The starting design is an 81-residue helical minibinder, modelled against a Rhodospirillales cell wall hydrolase involved in spore germination.

Target sequence: MLVRLIGFGILAYGVYMLTSQQARTAIISSYDTMPEPDADVDVVARTIWGEARGEGVTGMTAVANVIANRVAHPGWWGRGWRGVCLAPYQFSAWNANDPNLVKLSTVTTADPSFAAAVEIAAGAVYGTLADVTGGATHYHTLNIHPAWADELTQTARIGSHVFYA

Starting binder sequence: QETYPEFMEKIDNAFEDEEVYEDFQELMSDFYKKYGGMPPDSEKAKKAKKKVIKKFIKKHDIDFDEDFFEKKGYLDDFLEQ

Structure prediction before any mutation:
């Protein structure tokens, strides 16, 4: 279904930013041709994989919990699974300048961590995933200190991320 | 003094009006089309995001002290993860 964009011949599309934007556009456009639950699982899987694949199943589960908590409380972070995951600048893995955006847009379940991300994402979308974050709607990496963190309650620390509600 | 959770609640309350919510979605879509190819930490993208949020708040008369929240850095971080 998805046309492959990867290979050195694709360097003819110009700068890396153009290629990564085309790959992102292709995967997001494919969601319009899928059953809605399948598109929801895929976008959540790519989001948590991009955000937390280095943190393993536990880290990806925590990010999926934040996504699910935002979906349950619609607001400025978007509505629904795709709206929340793709809200501009909310999950940096989708940012057009992210150096891993091509990987994010082309990874398949041949990658074991992405296969795990798909299973976690299905749990979130179908309502079977346990929440290990204490209801968190915000998180940040340990190396930054967002101003909003002073006003919210820390509810968990999982891997290199701190979670807040 | 207003807090970040109180600011979020005021935004959420404004979104009960569907026209306000649709306007916000259009503004963020337009922002992404124009700035989505820039580094998120670029000063140009940060200033543009802040300007879009401030204009939206003023357009819909959302009652909060934007000068106070700007000094605290909350507008810089408002839509960040």
């Amino acid at each position: 279904m998805l046309v492959r964009l990867i290979g050195f011949g694709i360097l003819a599309y110009g700068v890396y930013m153009l290629t990564s934007q085309q790959a992102r556009t292709a995967i997001i456009s494919s969601y319009d041709t899928m059953p809605e639950p399948d598109a929801d699982v895929d976008v959540v899987a790519r989001t948590i994989w991009g955000e937390a694949r280095g943190e393993g199943v536990t880290g990806m589960t925590a990010v999926a919990n934040v996504i699910a908590n935002r979906v349950a409380h619609p607001g400025w972070w978007g509505r629904g699974w795709r709206g929340v995951c793709l809200a501009p600048y909310q999950f940096s893995a989708w940012n057009a300048n992210d150096p891993n955006l091509v990987k994010l847009s082309t990874v398949t379940t041949a990658d074991p961590s992405f296969a795990a991300a798909v299973e976690i994402a299905a749990g979130a979308v179908y309502g079977t995933l346990a929440d290990v974050t204490g209801g968190a709607t915000h998180y940040h990496t340990l190396n930054i200190h967002p101003a909003w963190a002073d006003e919210l309650t820390q509810t968990a620390r999982i891997g290199s991320h701190v979670f807040y509600a | 003094q207003e807090t970040y959770p109180e600011f979020m609640e005021k935004i959420d309350n404004a979104f009960e009006d569907e026209e306000v919510y649709e306007d916000f979605q259009e503004l963020m879509s337009d922002f992404y089309k124009k700035y989505g190819g820039m580094p998120p930490d670029s000063e140009k993208a940060k200033k543009a995001k802040k300007k879009v949020i401030k204009k939206f708040i003023k357009k819909h008369d959302i009652d909060f002290d934007e000068d106070f929240f700007e000094k605290k850095g909350y507008l810089d971080d408002f839509l960040e993860q």

The binder's first helix lies across target G75, W76, H138 and E151. Its second helix runs past target R79, P88 and Y89, and its C-terminal tail reaches target W76, Q90 and the stretch from P146 to E151. Every structure and binding outcome here is computed rather than measured. Each candidate adds mutations to the working design, the best so far, and is compared with it.

When F31L and Y32F are introduced into the starting design, predicted binding is essentially unchanged. The smaller L31 all but lets go of target Y89. F32, lacking tyrosine's hydroxyl, loses the hydrogen bond to target R24 but still rests against R24 and P88, and now meets Y89 and N95 too. The gains and losses may cancel, and neither mutation is kept.

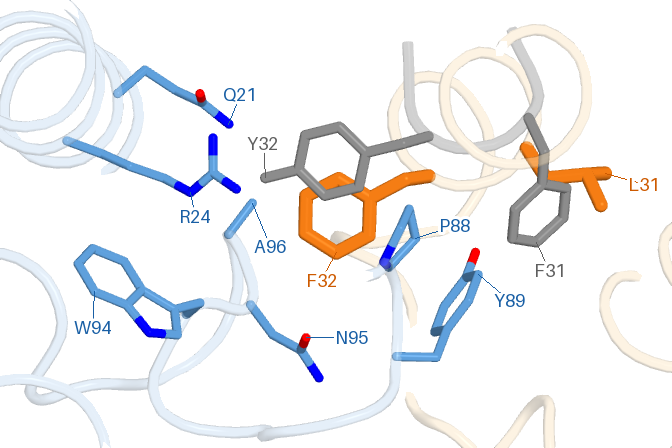
Y32F and F31L near target R24, P88, Y89 and N95, with old side chains in gray, new ones in orange and target residues in blue. The close-ups each come from a single predicted structure, whose polar contacts are dashed; the text counts only contacts that most of the models share.

Under M28V and L79Q, predicted affinity goes down, and the model cannot place the binder with confidence. In the working design, M28 leans on target P88, while L79 covers target W76 and hydrogen bonds to Q90 through its backbone. A shorter valine or a polar glutamine could each weaken that nonpolar packing.

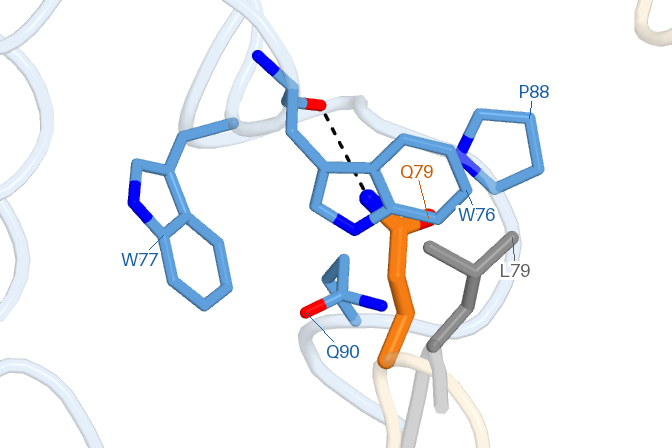
L79Q beside target W76, P88 and Q90.

The M28L and Q81R variant is expected to bind about as well as the working design. Leucine takes over methionine's contact with target P88. At the tail's end, Q81 rested on target Q90, whereas R81 forms a salt bridge with target E51, hydrogen bonds to S92 and lies against Y139. These contacts bring no clear net gain, so the starting design stays.

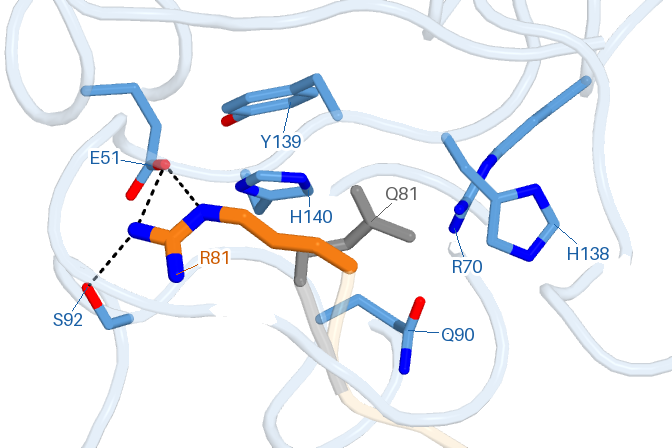
Q81R among target E51, Q90, S92 and Y139.

For Y4Q with Y21W, the computed verdict is strongly unfavorable, with no reliable bound arrangement. Y4 normally hydrogen bonds to target H138 and sits against W148, E151 and L152, a broad surface that glutamine probably cannot cover as well. Y21 lies along target R79, where tryptophan might be too bulky. Either change could be responsible.

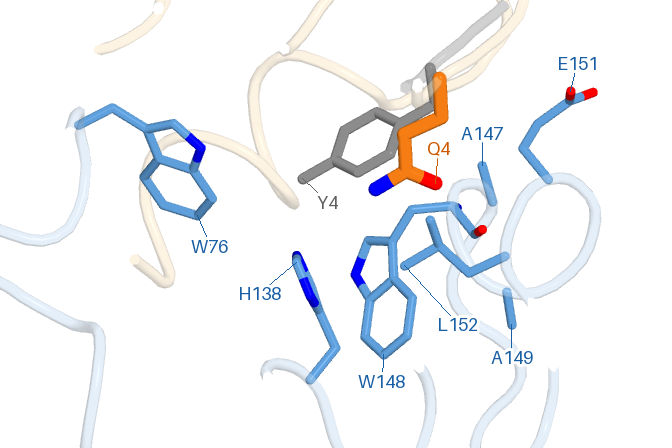
Y4Q near target H138, W148, E151 and L152, with the variant laid onto the earlier design's pose.

Predicted affinity after M38L and E80T stands above that of the working design. M38, in the loop after the second helix, only grazed target Y89 and N97, while L38 makes a backbone hydrogen bond to Y89. Since the side chain is not the bonding group, leucine may help by settling the loop. Position 80 sheds a negative charge and stays in light contact with target Q90 and W148. Both mutations enter the working design.

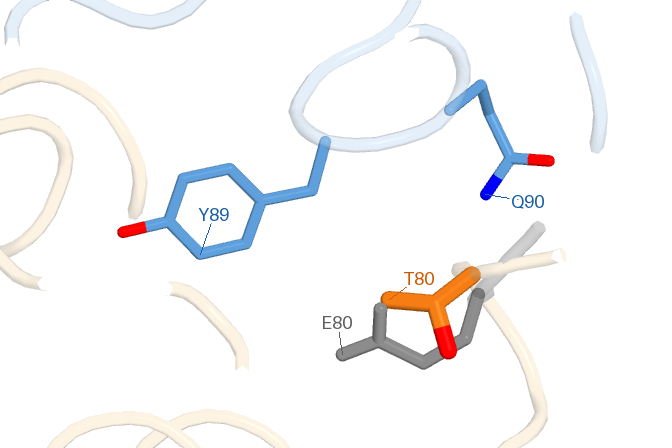
E80T near target Y89 and Q90.

The pairing of E18A and Y74K badly hurts modelled binding and leaves the binder's position uncertain. Alanine cannot make E18's salt bridge with target R79. Y74 had packed against target A147 and E151 and hydrogen bonded to E151. Lysine might seem a natural partner for that glutamate, but it lacks the ring's flat surface, and any attraction it offers does not rescue the pair.

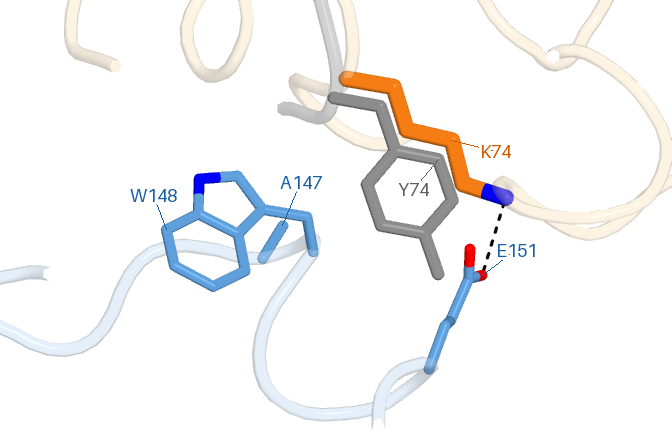
Y74K beside target A147, W148 and E151.

With K58E and T80S in the working design, binding is predicted to weaken. Position 58, on the third helix, has no lasting contact with the target in either form. Serine at 80 gives up threonine's light touch on target Q90 and W148. Elsewhere, binder Y32 loses its packing on target Y89, and binder I11 gains some on target W76. Threonine's methyl group may matter, though an indirect effect of the charge reversal is also possible.

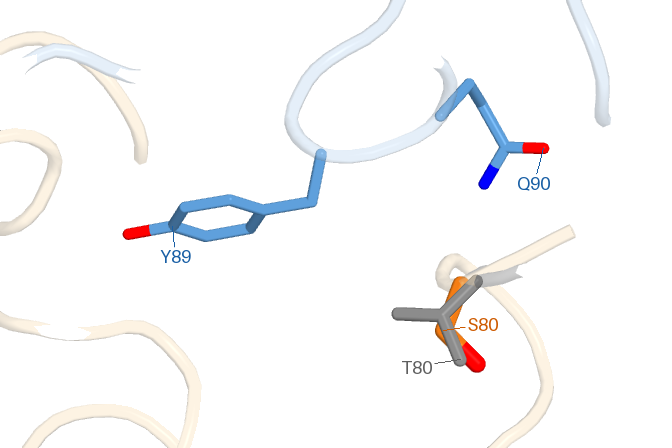
T80S near target Y89 and Q90.

Under P5H and P40I, computed affinity drops. P5 only brushed target E151 and L152, and H5 makes firmer contact with L152. I40 packs against target Y89, as P40 did. The contacts do not explain the decline, though removing prolines could loosen the binder's own shape.

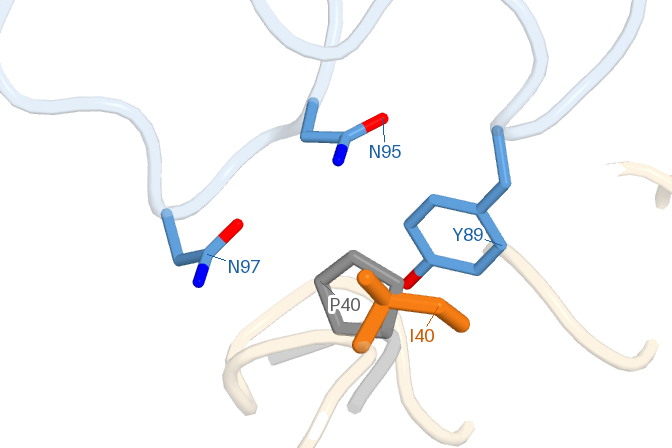
P40I beside target Y89, N95 and N97.

The L38M and D77N variant is predicted to be less able to bind. Returning to methionine removes position 38's backbone hydrogen bond to target Y89. N77 still rests on target P146 but lacks D77's hydrogen bond to the A147 backbone, perhaps because a neutral amide is a weaker acceptor than a carboxylate. Binder Y32 also loses its packing on target Y89 and its hydrogen bond to the A96 backbone.

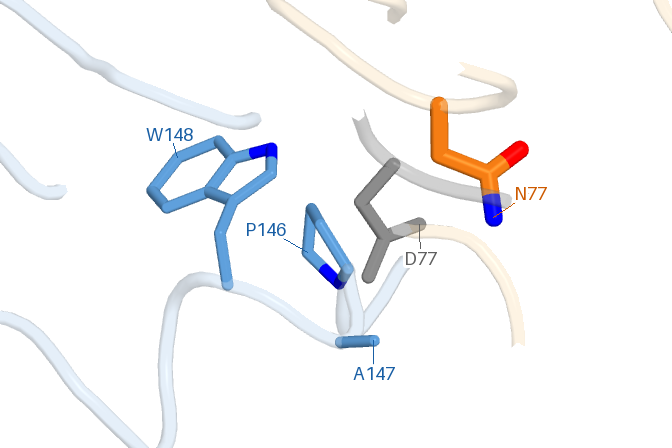
D77N against target P146, A147 and W148.

For G73P with L79K, the modelled verdict is very poor, and no convincing complex emerges. G73 hardly contacts target A147, but it leads into the tail, where proline would sharply restrict the backbone. Lysine at 79 puts a charge where leucine covered target W76. Either a distorted tail or poorer packing could account for the loss.

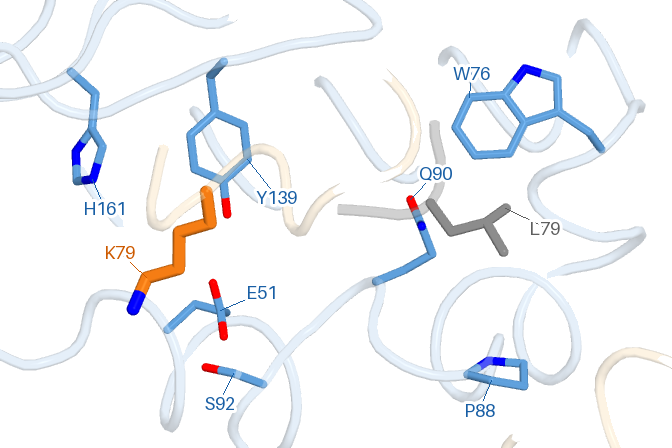
L79K near target W76, P88 and Q90, with the variant laid onto the earlier design's pose.

Expected affinity after Y4R and E18H falls far below that of the working design, again without a dependable placement. Arginine replaces the ring that nestled among target H138, W148, E151 and L152, and mostly neutral histidine cannot reproduce E18's charge pairing with target R79. Both positions have now featured in large losses with different replacements, which suggests their original chemistry matters, although neither is tested alone.

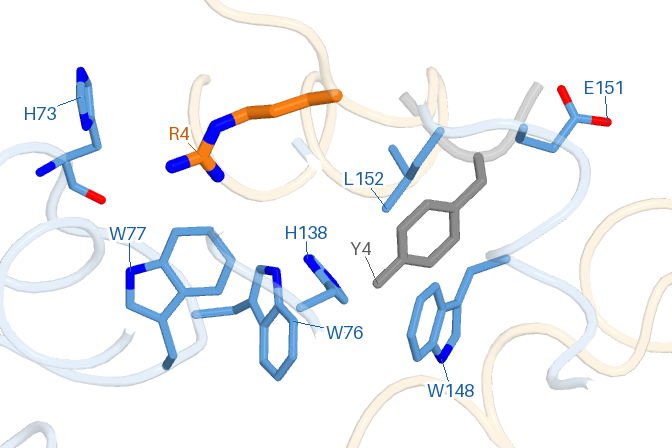
Y4R near target H138, W148, E151 and L152, with the variant laid onto the earlier design's pose.

F24Y and F78S together hurt predicted binding. Position 24 only skims target W76, with or without the added hydroxyl. F78 had packed against that tryptophan, but the small, polar S78 contacts target Q90 instead, and the binder shifts. Binder L75 moves onto W76 and binder K72 pairs with target E151, while binder Y32, Y74 and D77 lose their packing on target Y89, A147 and P146, respectively. The phenyl ring at 78 plausibly holds the tail in register.

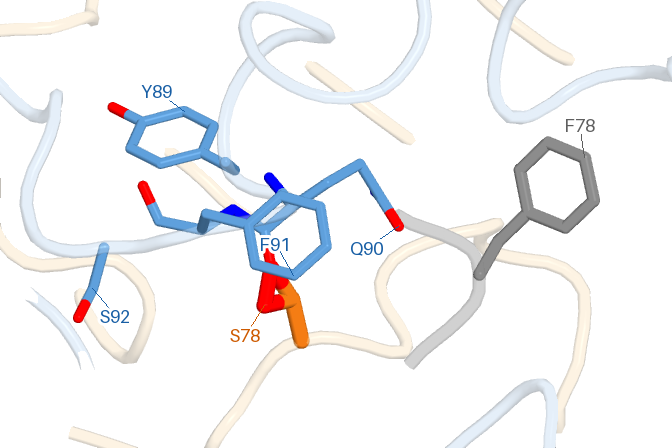
F78S near target Y89, Q90 and F91, with the old binder laid onto the new pose.

When M8D and L79I are introduced, predicted binding is greatly weakened and the model finds no trustworthy fit. Both original side chains lie against target W76. Aspartate may be too short to stand in for methionine there, while isoleucine, though as nonpolar as leucine, branches closer to the backbone. Every replacement at 79 has accompanied a loss, so leucine's particular shape may count, but the partner mutations leave room for doubt.

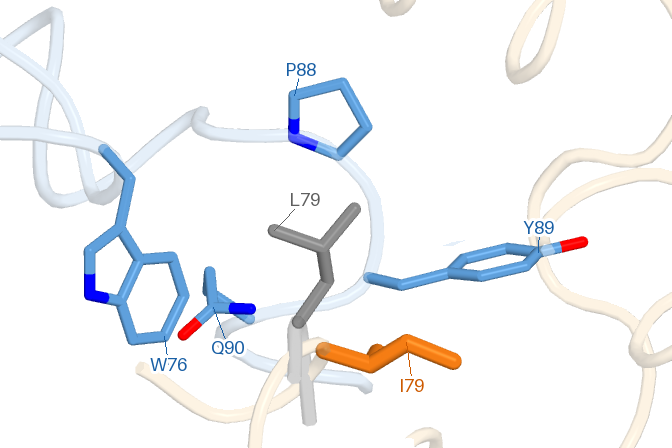
L79I near target W76, P88 and Q90, with the variant laid onto the earlier design's pose.

Under K72F and D77E, modelled affinity goes down sharply, and the bound position becomes unclear. K72, on the fourth helix, has only a glancing contact with target A147. Glutamate at 77 keeps the charge but adds a carbon, which could misplace the group that hydrogen bonded to the A147 backbone. Together with the asparagine result, this hints that both length and charge matter, though the new phenylalanine may also interfere.

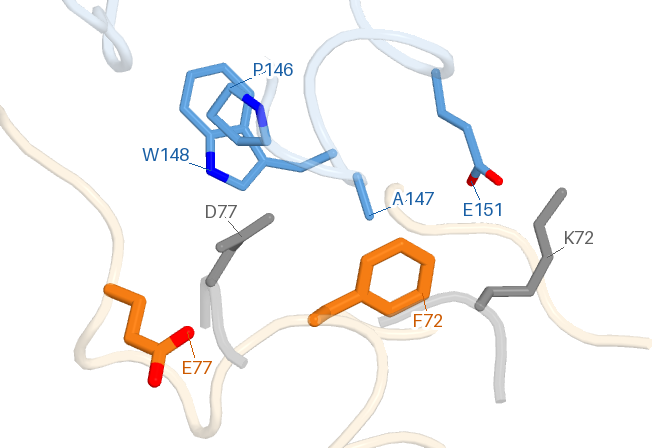
D77E and K72F beside target P146, A147, W148 and E151.

The F15V and Y32D variant is predicted to be far better able to bind. V15 gives up phenylalanine's contact with target W76 but keeps the packing on G75 and the backbone hydrogen bond to R79. D32 drops tyrosine's contacts with target P88 and W94, yet lies against Y89, N95 and A96 and still hydrogen bonds to the A96 backbone, a role that suits a carboxylate.

The effects spread further. Binder I11 meets target W76, binder Y21 meets target G78, and binder D77 adds a backbone hydrogen bond to target W148. Binder Y35, L38 and P40 lose their contacts with target Y89, so those are evidently dispensable here. Trimming the bulky rings may let the binder seat better, though the credit cannot be divided. Both mutations are carried forward.

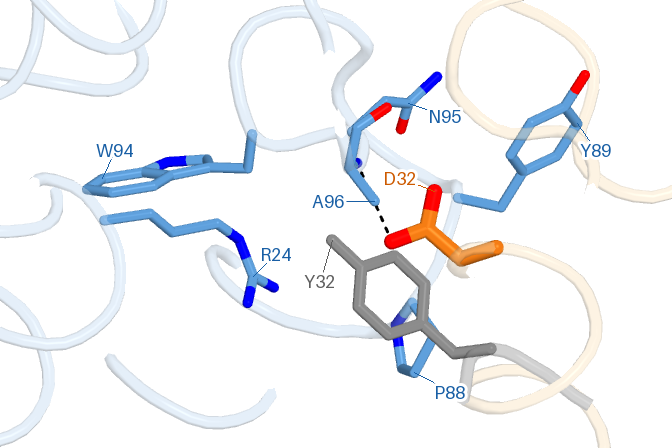
Y32D among target P88, Y89, W94, N95 and A96.

For M8E with T80V, the computed verdict is favorable. M8 simply packed against target W76 and H138, whereas E8 hydrogen bonds to both and still lies along W76. Glutamate's extra carbon may provide reach that aspartate lacked, though that earlier candidate differed elsewhere too. V80 swaps threonine's hydroxyl for a methyl and turns a faint touch on target P146 into real packing. Binder L79 also regains its backbone hydrogen bond to target Q90. Both mutations are kept.

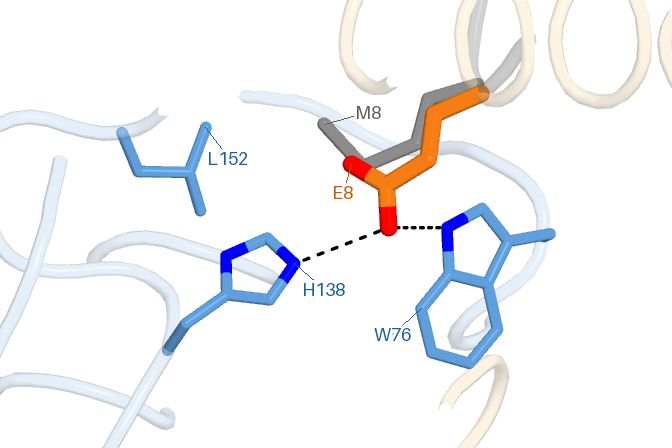
M8E beside target W76, H138 and L152.

This last candidate is the best overall, with a confidently modelled interface and far better predicted binding than the start. Relative to the starting sequence, it carries M8E, F15V, Y32D, M38L and E80V.

Final binder sequence: QETYPEFEEKIDNAVEDEEVYEDFQELMSDFDKKYGGLPPDSEKAKKAKKKVIKKFIKKHDIDFDEDFFEKKGYLDDFLVQ

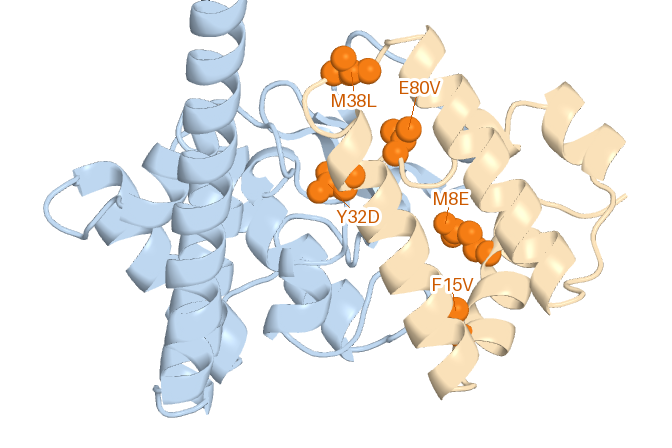
The whole final complex, with the target in pale blue, the binder in pale orange and the side chains that differ from the start as orange spheres.

For this target, the predictions favor surrounding its W76 with nonpolar side chains, as binder I11, F24, F78 and L79 do, alongside a glutamate at binder position 8 that can hydrogen bond to target W76 and H138. They favor tyrosines at binder positions 4 and 74 for the patch around target E151, and glutamate at 18 opposite target R79. In the tail, aspartate at 77 suits the target's A147 backbone, and a small branched side chain at 80 suits its P146. Valine at binder position 15, by target G75, and aspartate at 32, by target N95 and A96, are favored as a pair over the original aromatic rings.

The changes to avoid, with the caveat that each was tested alongside another, are removing the rings at binder positions 4, 74 and 78, neutralizing E18, and substituting even close relatives for D77 or L79. Throughout, the predictions seem to reward side chains of suitable length and shape more than sheer bulk or additional contacts.